# Reading a nanobody interface with a DUF1818 protein

The starting design is a 122-residue nanobody modelled against a helix, a loop and neighbouring strands of a DUF1818 domain-containing protein from Cyanobacteriota.

Target: MSRILKSGEGWRLGWDATASEFKGLVGGNDWAIELTEEEWNDFRRLSDQLHEALQQIAQELMDEERISCELESDRIWLEAEGFPNAYSLRLIVQSGRRAEGYWENALELRQALNTIEGF

Starting nanobody: QVQLVESGGALVQPGGSLRLSCAASGFTSSLYIMRWYRQAPGKEREWVAGISLGRGQTSYEDSVEGRFTISRDDARNTVYLQMNSLKPEDTAVYYCTKLEYDVDLPSITTYWGQGTQVTVSS

A model of the two together, with the target as the first chain:
Amino acid sequence: MSRILKSGEGWRLGWDATASEFKGLVGGNDWAIELTEEEWNDFRRLSDQLHEALQQIAQELMDEERISCELESDRIWLEAEGFPNAYSLRLIVQSGRRAEGYWENALELRQALNTIEGF
Amino acid sequence: QVQLVESGGALVQPGGSLRLSCAASGFTSSLYIMRWYRQAPGKEREWVAGISLGRGQTSYEDSVEGRFTISRDDARNTVYLQMNSLKPEDTAVYYCTKLEYDVDLPSITTYWGQGTQVTVSS
């Protein structure tokens, strides 16, 4: 089986290595964005970097402080807001087409994303 | 090197307003949080307000919420603290700080300015 489908509360992930253009899929309950392999790799890499940033910065935060952090590549823009154990994630695809997605709680999504072997 | 330069501190009457500025230079990372701290004579330094990168999430210490507004101008790498309805207890040296996270190292570094004096007296 070449297709992988995973889902949880408010999120969905798909990967199909045999697809010709859009190998990846990310989404929520009532929306989805198809991703090229390169966009998928950027999404995985940037989401990991944002998670690590939240882990490290959170130890330096005041109780009242909320944080939002963003990173981008040529193809996508990601923003995380919240805490290492409970954060929202916003995705904008910007590679010649434009799409936007939002997850209120992305912790489980990120963990699931890391279980899908891209290479 | 990263440098933070505060300005705008002054003597002002109770009920007055001031706007503090903090100009940052010498960036090494795109992930950062800017904050204001203050230290009154004989007291410990205390956090006042913070603003994060991205959508500019703001946070305030309880005693200043509703009176102070932190903001930033990304094009000028400058953070502001608009202080309204100033009270004598707001008298302090105000410090700008920048907490930077470098995704490549990774590491966290905090930079401090030299401070600007705000005096609120009747």

Numbering runs sequentially along each chain, not by an antibody scheme. Of the nanobody's binding loops, CDR3 lies along the target helix from Ala53 to Glu60, CDR2 meets the strands bearing Ser68, Glu70, Glu79 and Glu81, and CDR1 reaches target Glu60, Glu65, Ile67 and Leu71. Framework residue Trp47 rests on the target loop around Met62.

All structures here, and all verdicts on whether binding rises, falls or holds, are computed rather than measured. Each mutant is made from, and compared with, the best nanobody so far, called the baseline.

## Leucine 53 to histidine and isoleucine 108 to proline

Problem: What follows when these substitutions alter CDR2 and CDR3 together?

Solution: The mutant is a better predicted binder and becomes the baseline. His53 keeps the backbone hydrogen bond to target Ser68 but loses leucine's packing on Glu70. Pro108 still meets target Gln56 and Glu60, though not Ile57. Meanwhile, binder Leu31 moves from target Leu71 to Ala53 and Ile57, which may offset hydrogen bonds lost in CDR2. Neither substitution can be credited alone.

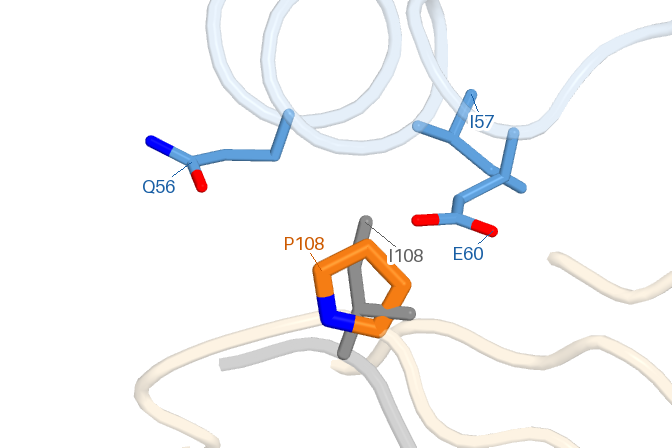
Isoleucine 108 (gray) to proline (orange), with target Gln56, Ile57 and Glu60 (blue). Only one of the repeated predictions is pictured each time, with dashes for its possible hydrogen bonds; the discussion ignores those that don't recur across predictions.

## Arginine 35 to histidine

Problem: How does histidine compare with arginine in CDR1?

Solution: It makes a far poorer predicted binder, with no reliable placement on the target. Arg35 forms a salt bridge with target Glu65 and a hydrogen bond to the Glu60 backbone. Shorter and mostly neutral, histidine probably cannot do both.

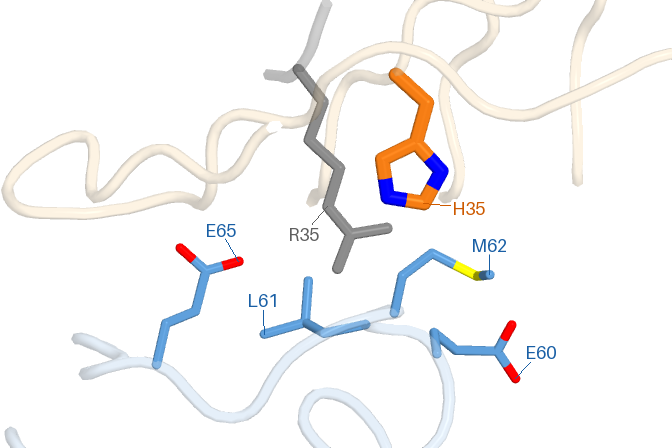
Arginine 35 to histidine, near target Glu60 and Glu65.

## Leucine 99 to lysine and proline 106 to alanine

Problem: What do these CDR3 substitutions do together?

Solution: The result is a far poorer predicted binder whose position is uncertain. In the baseline, Leu99 lies against target Ile57 and Glu60, while Pro106 only grazes target Gln56. A charge beside hydrophobic Ile57 may be costly, but the two effects cannot be separated.

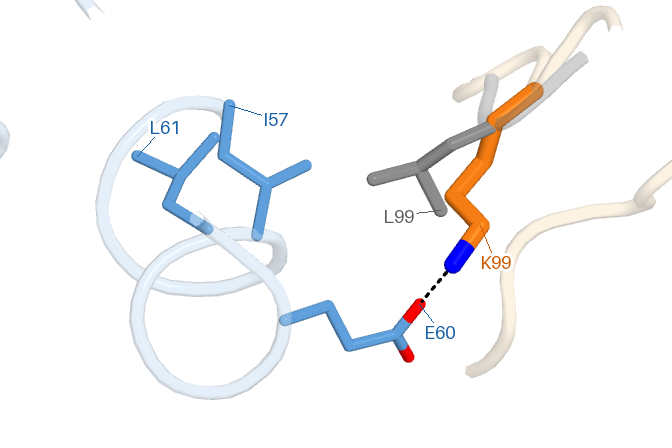
Leucine 99 to lysine, near target Ile57, Glu60 and Leu61.

## Leucine 99 to isoleucine

Problem: What happens when leucine gives way to its isomer?

Solution: This mutant is a far poorer predicted binder. Ile99 touches target Ile57 but loses Glu60. Binder Leu31 also leaves the helix, and binder Gln57 loses its hydrogen bond to target Glu81. Isoleucine branches closer to the backbone, so shape appears to matter beyond hydrophobicity.

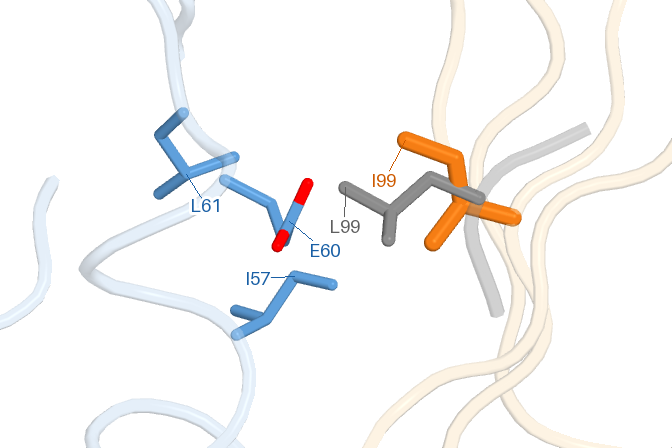
Leucine 99 to isoleucine, beside target Ile57 and Glu60.

## Glutamine 57 to aspartate

Problem: How does an acidic side chain fare in CDR2?

Solution: Aspartate gives a poorer predicted binder. Both side chains rest against target Arg66, but glutamine's hydrogen bond to target Glu81 is replaced by a close approach of negative charges. Repulsion is the likely cost.

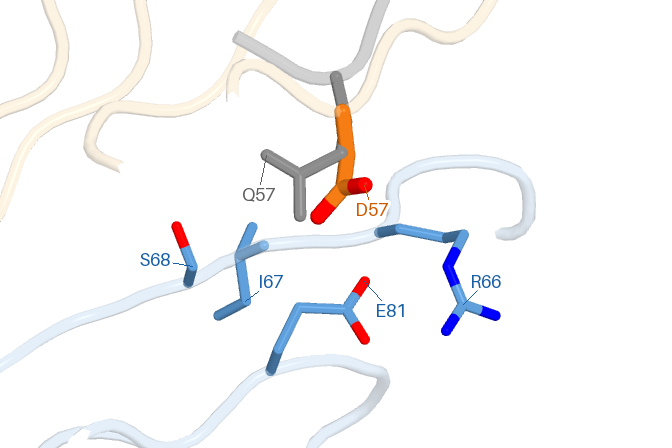
Glutamine 57 to aspartate, near target Arg66 and Glu81.

## Serine 52 to glycine

Problem: What is the effect of removing this CDR2 side chain?

Solution: The mutant is a poorer predicted binder. Ser52 sits against target Ile67, whereas glycine merely brushes target Arg66. Even this small side chain seems to supply useful packing.

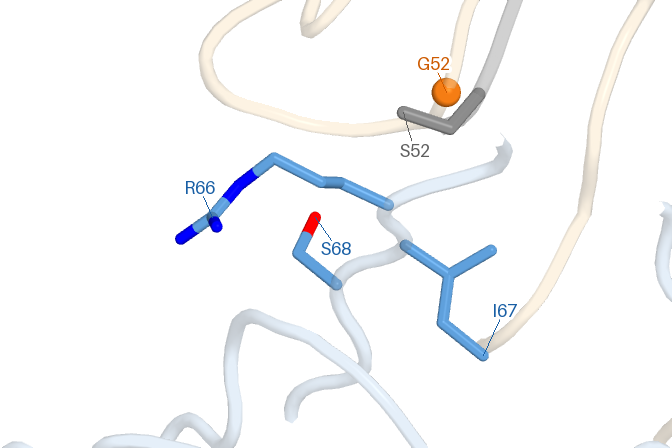
Serine 52 to glycine, beside target Arg66, Ile67 and Ser68.

## Arginine 35 to serine and leucine 99 to glycine

Problem: What comes of shrinking both residues?

Solution: A far poorer predicted binder results, without a dependable binding geometry. Serine is presumably too short to bridge target Glu60 and Glu65, and glycine has no side chain to lay against target Ile57. Their shares of the loss are unknown.

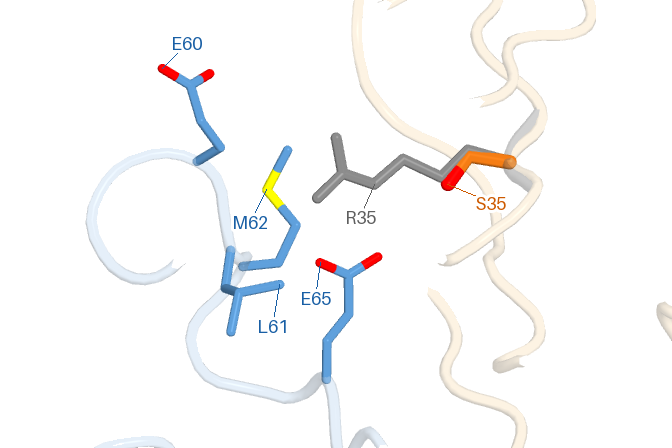
Arginine 35 to serine, overlaid on the earlier design's pose near target Glu60 and Glu65.

## Serine 52 to isoleucine and leucine 99 to isoleucine

Problem: How does the nanobody respond to isoleucine at both sites?

Solution: It becomes a far poorer predicted binder and cannot be placed with confidence. The original residues meet target Ile67 and the helix, respectively. Ile99 alone already causes a large drop, so this says little about Ile52.

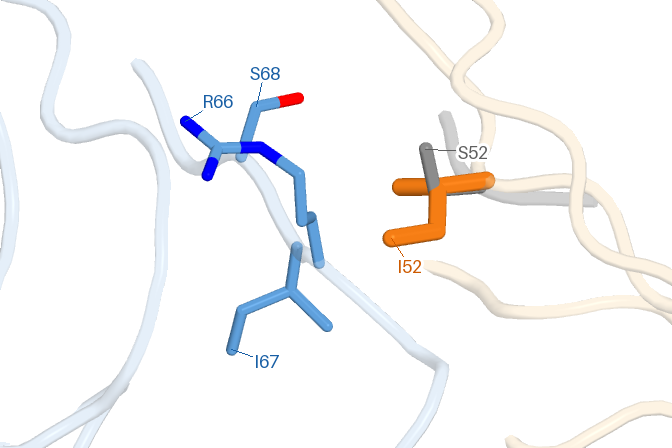
Serine 52 to isoleucine, beside target Arg66, Ile67 and Ser68.

## Leucine 99 to arginine and valine 103 to asparagine

Problem: What if CDR3 becomes more polar?

Solution: This pair yields a far poorer predicted binder with no trustworthy pose. Val103 only skims target Gln49, so disturbing the fit of Leu99 against target Ile57 and Glu60 seems the likelier cause, though it is not isolated.

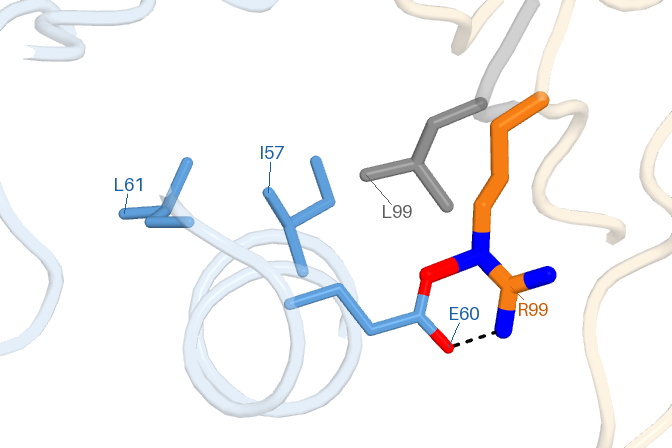
Leucine 99 to arginine, near target Ile57 and Glu60.

## Arginine 35 to asparagine

Problem: How does a neutral amide serve here?

Solution: The mutant is a far poorer predicted binder, and its placement is unresolved. Asparagine can form hydrogen bonds, but lacks the charge to pair with target Glu65 and probably the reach for the Glu60 backbone.

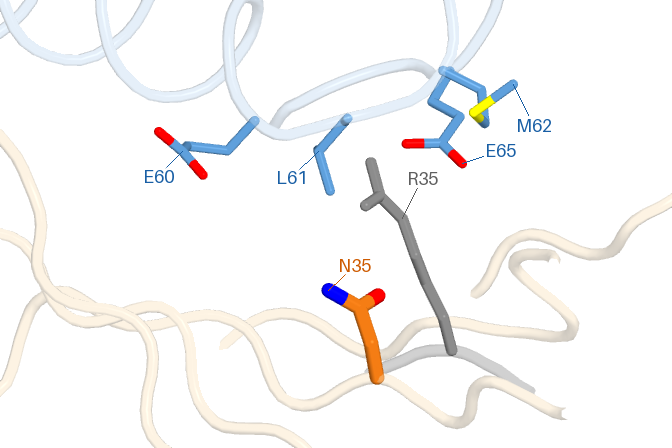
Arginine 35 to asparagine, near target Glu60 and Glu65.

## Valine 103 to phenylalanine

Problem: What does an aromatic ring do at this CDR3 position?

Solution: It produces a better predicted binder, which becomes the baseline. Where valine hardly reaches target Gln49, Phe103 nestles against target Ala53, Cys69 and Leu71. The ring likely helps by covering this hydrophobic patch between helix and strand. Binder His53 also gains a hydrogen bond to target Glu70.

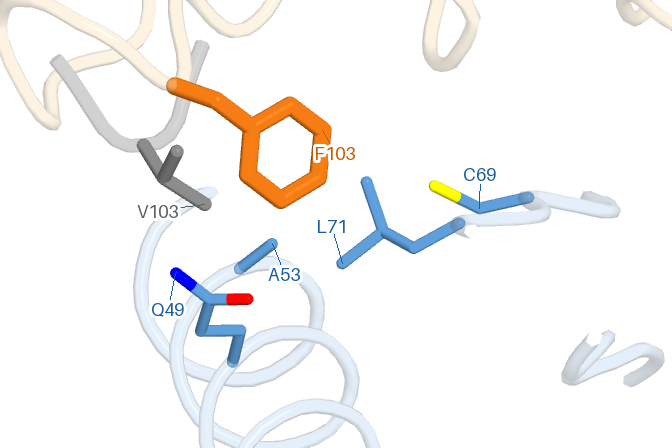
Valine 103 to phenylalanine, with target Gln49, Ala53, Cys69 and Leu71.

## Proline 106 to glycine

Problem: What happens when a rigid CDR3 residue becomes flexible?

Solution: The mutant is a better predicted binder and is carried forward. Either residue only grazes target Gln56, so local contacts do not explain the gain. Elsewhere, binder Asp62 no longer lies close to the like-charged target Glu64, and binder Ser59 loses its packing on target Glu65. Glycine may let the loop settle more comfortably.

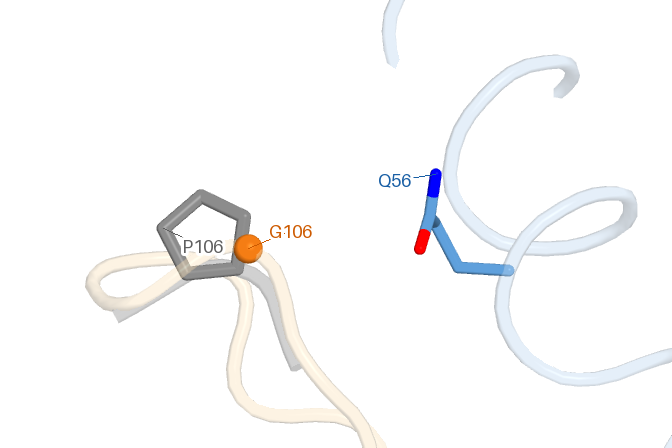
Proline 106 to glycine, near target Gln56.

## Serine 30 to threonine

Problem: What does an extra methyl group do in CDR1?

Solution: Threonine gives a comparable predicted binder, and the baseline keeps serine. Both residues lean on target Glu70 and hydrogen-bond to its backbone, so the methyl apparently adds little.

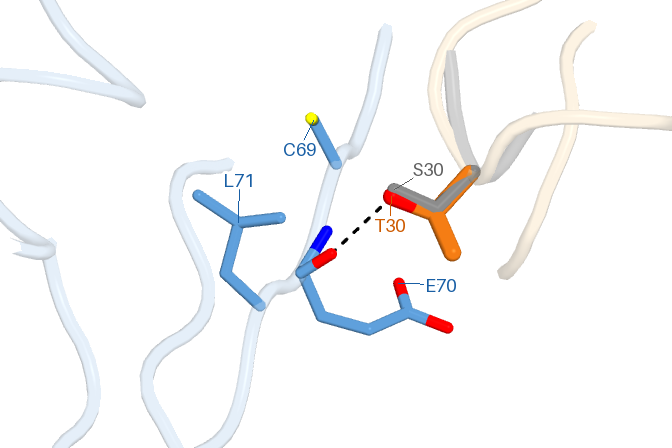
Serine 30 to threonine, beside target Cys69, Glu70 and Leu71.

## Serine 30 to tyrosine

Problem: How does a much larger residue fare at the same site?

Solution: Predicted binding is about the same, and the baseline stands. Tyr30 loses the hydrogen bond and only brushes target Ser68, Cys69 and Glu70, suggesting that this bond contributes little.

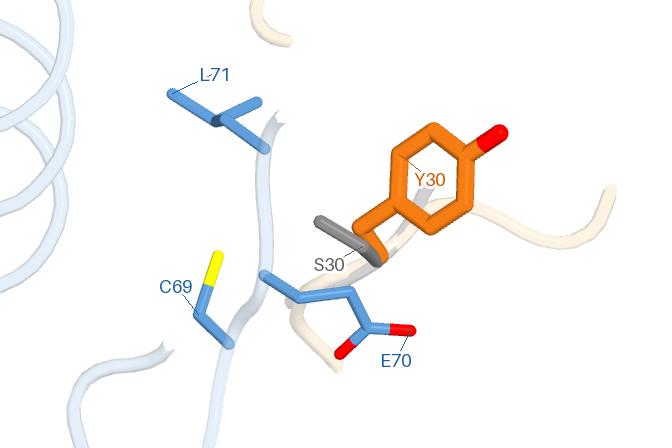
Serine 30 to tyrosine, beside target Cys69, Glu70 and Leu71.

## Arginine 35 to histidine on the current baseline

Problem: What does this substitution do with Phe103 and Gly106 present?

Solution: It makes a poorer predicted binder, though the drop is smaller than before. His35 touches and hydrogen-bonds to target Glu65, but the salt bridge and the bond to the Glu60 backbone are gone. The altered CDR3 may cushion the loss.

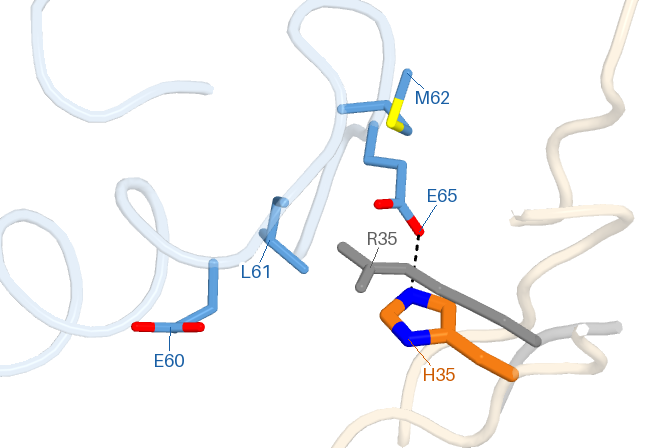
Arginine 35 to histidine, with target Glu60, Met62 and Glu65.

## Serine 52 to arginine and leucine 99 to aspartate

Problem: What follows from adding a charge at each site?

Solution: The mutant is a far poorer predicted binder with no convincing pose. Baseline Ser52 now hydrogen-bonds to the target Arg66 backbone as well as touching Ile67. Arginine may crowd that site, while Asp99 would face target Ile57 and acidic Glu60. Either could be responsible.

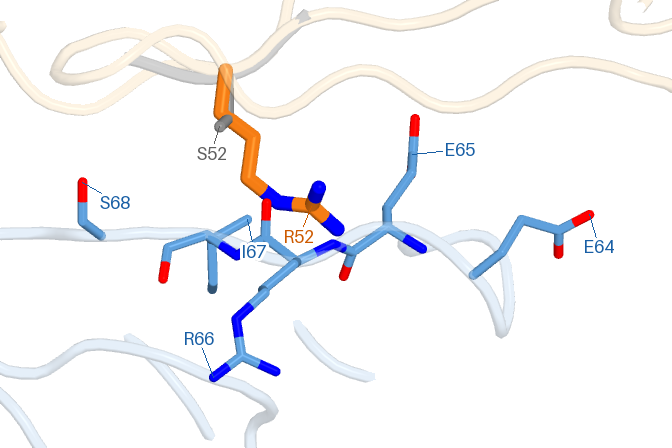
Serine 52 to arginine, overlaid on the earlier design's pose near target Glu65, Arg66 and Ile67.

## Leucine 31 to valine

Problem: What is the effect of shortening this hydrophobic CDR1 residue?

Solution: A far poorer predicted binder emerges. Val31 keeps target Ala53 and Cys69 but no longer reaches Ile57. Leucine's length appears important for spanning this patch.

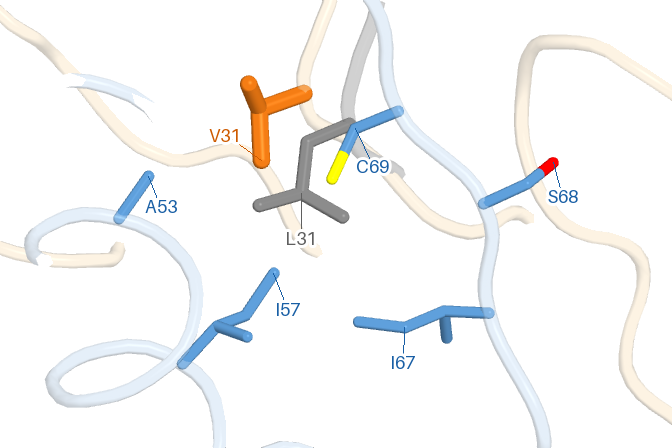
Leucine 31 to valine, with target Ala53, Ile57 and Cys69.

## Serine 52 to leucine

Problem: How does a larger, nonpolar residue fare here?

Solution: Leucine gives a poorer predicted binder. It contacts target Arg66 and Ile67 but lacks serine's hydrogen bond to the Arg66 backbone, and binder His53 loses its bond to target Glu70. The added packing apparently does not compensate.

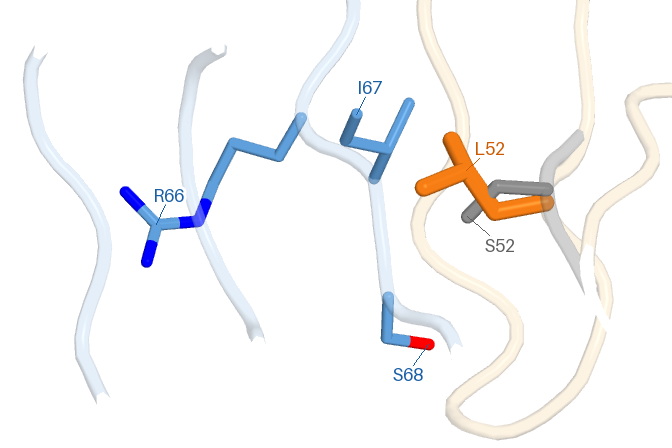
Serine 52 to leucine, beside target Arg66, Ile67 and Ser68.

## What this target wants from a binder

The best design of the series is a far better predicted binder than the start. It carries leucine 53 to histidine, valine 103 to phenylalanine, proline 106 to glycine and isoleucine 108 to proline.

Final nanobody: QVQLVESGGALVQPGGSLRLSCAASGFTSSLYIMRWYRQAPGKEREWVAGISHGRGQTSYEDSVEGRFTISRDDARNTVYLQMNSLKPEDTAVYYCTKLEYDFDLGSPTTYWGQGTQVTVSS

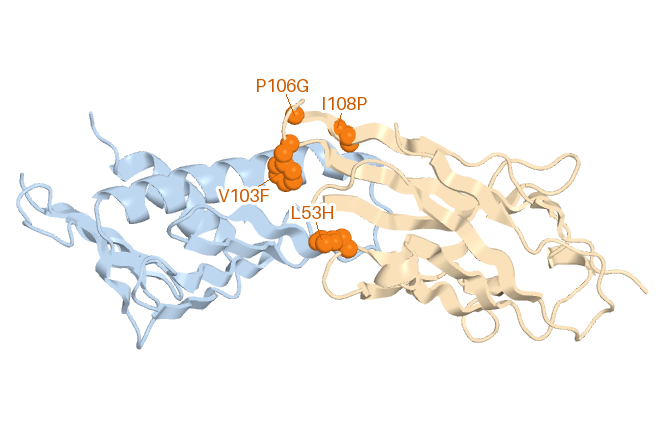
The final complex, with the target pale blue, the binder pale orange and side chains that differ from the start as orange spheres.

The predictions favor well-fitted hydrophobic side chains over target Ala53, Ile57, Cys69 and Leu71: leucine at binder positions 31 and 99, and phenylalanine at 103. Around these, they favor a long, positive Arg35 for target Glu65 and the Glu60 backbone, a small, polar Ser52 beside target Arg66 and Ile67, and a neutral Gln57 facing target Glu81. Glycine is preferred to proline at 106, His53 and Pro108 are supported only as a pair, and position 30 tolerates both alternatives tried.

The same predictions argue against shortening binder residues 31 or 35, removing or enlarging the side chain at 52, placing an acid beside target Glu81, or replacing Leu99, even with its isomer.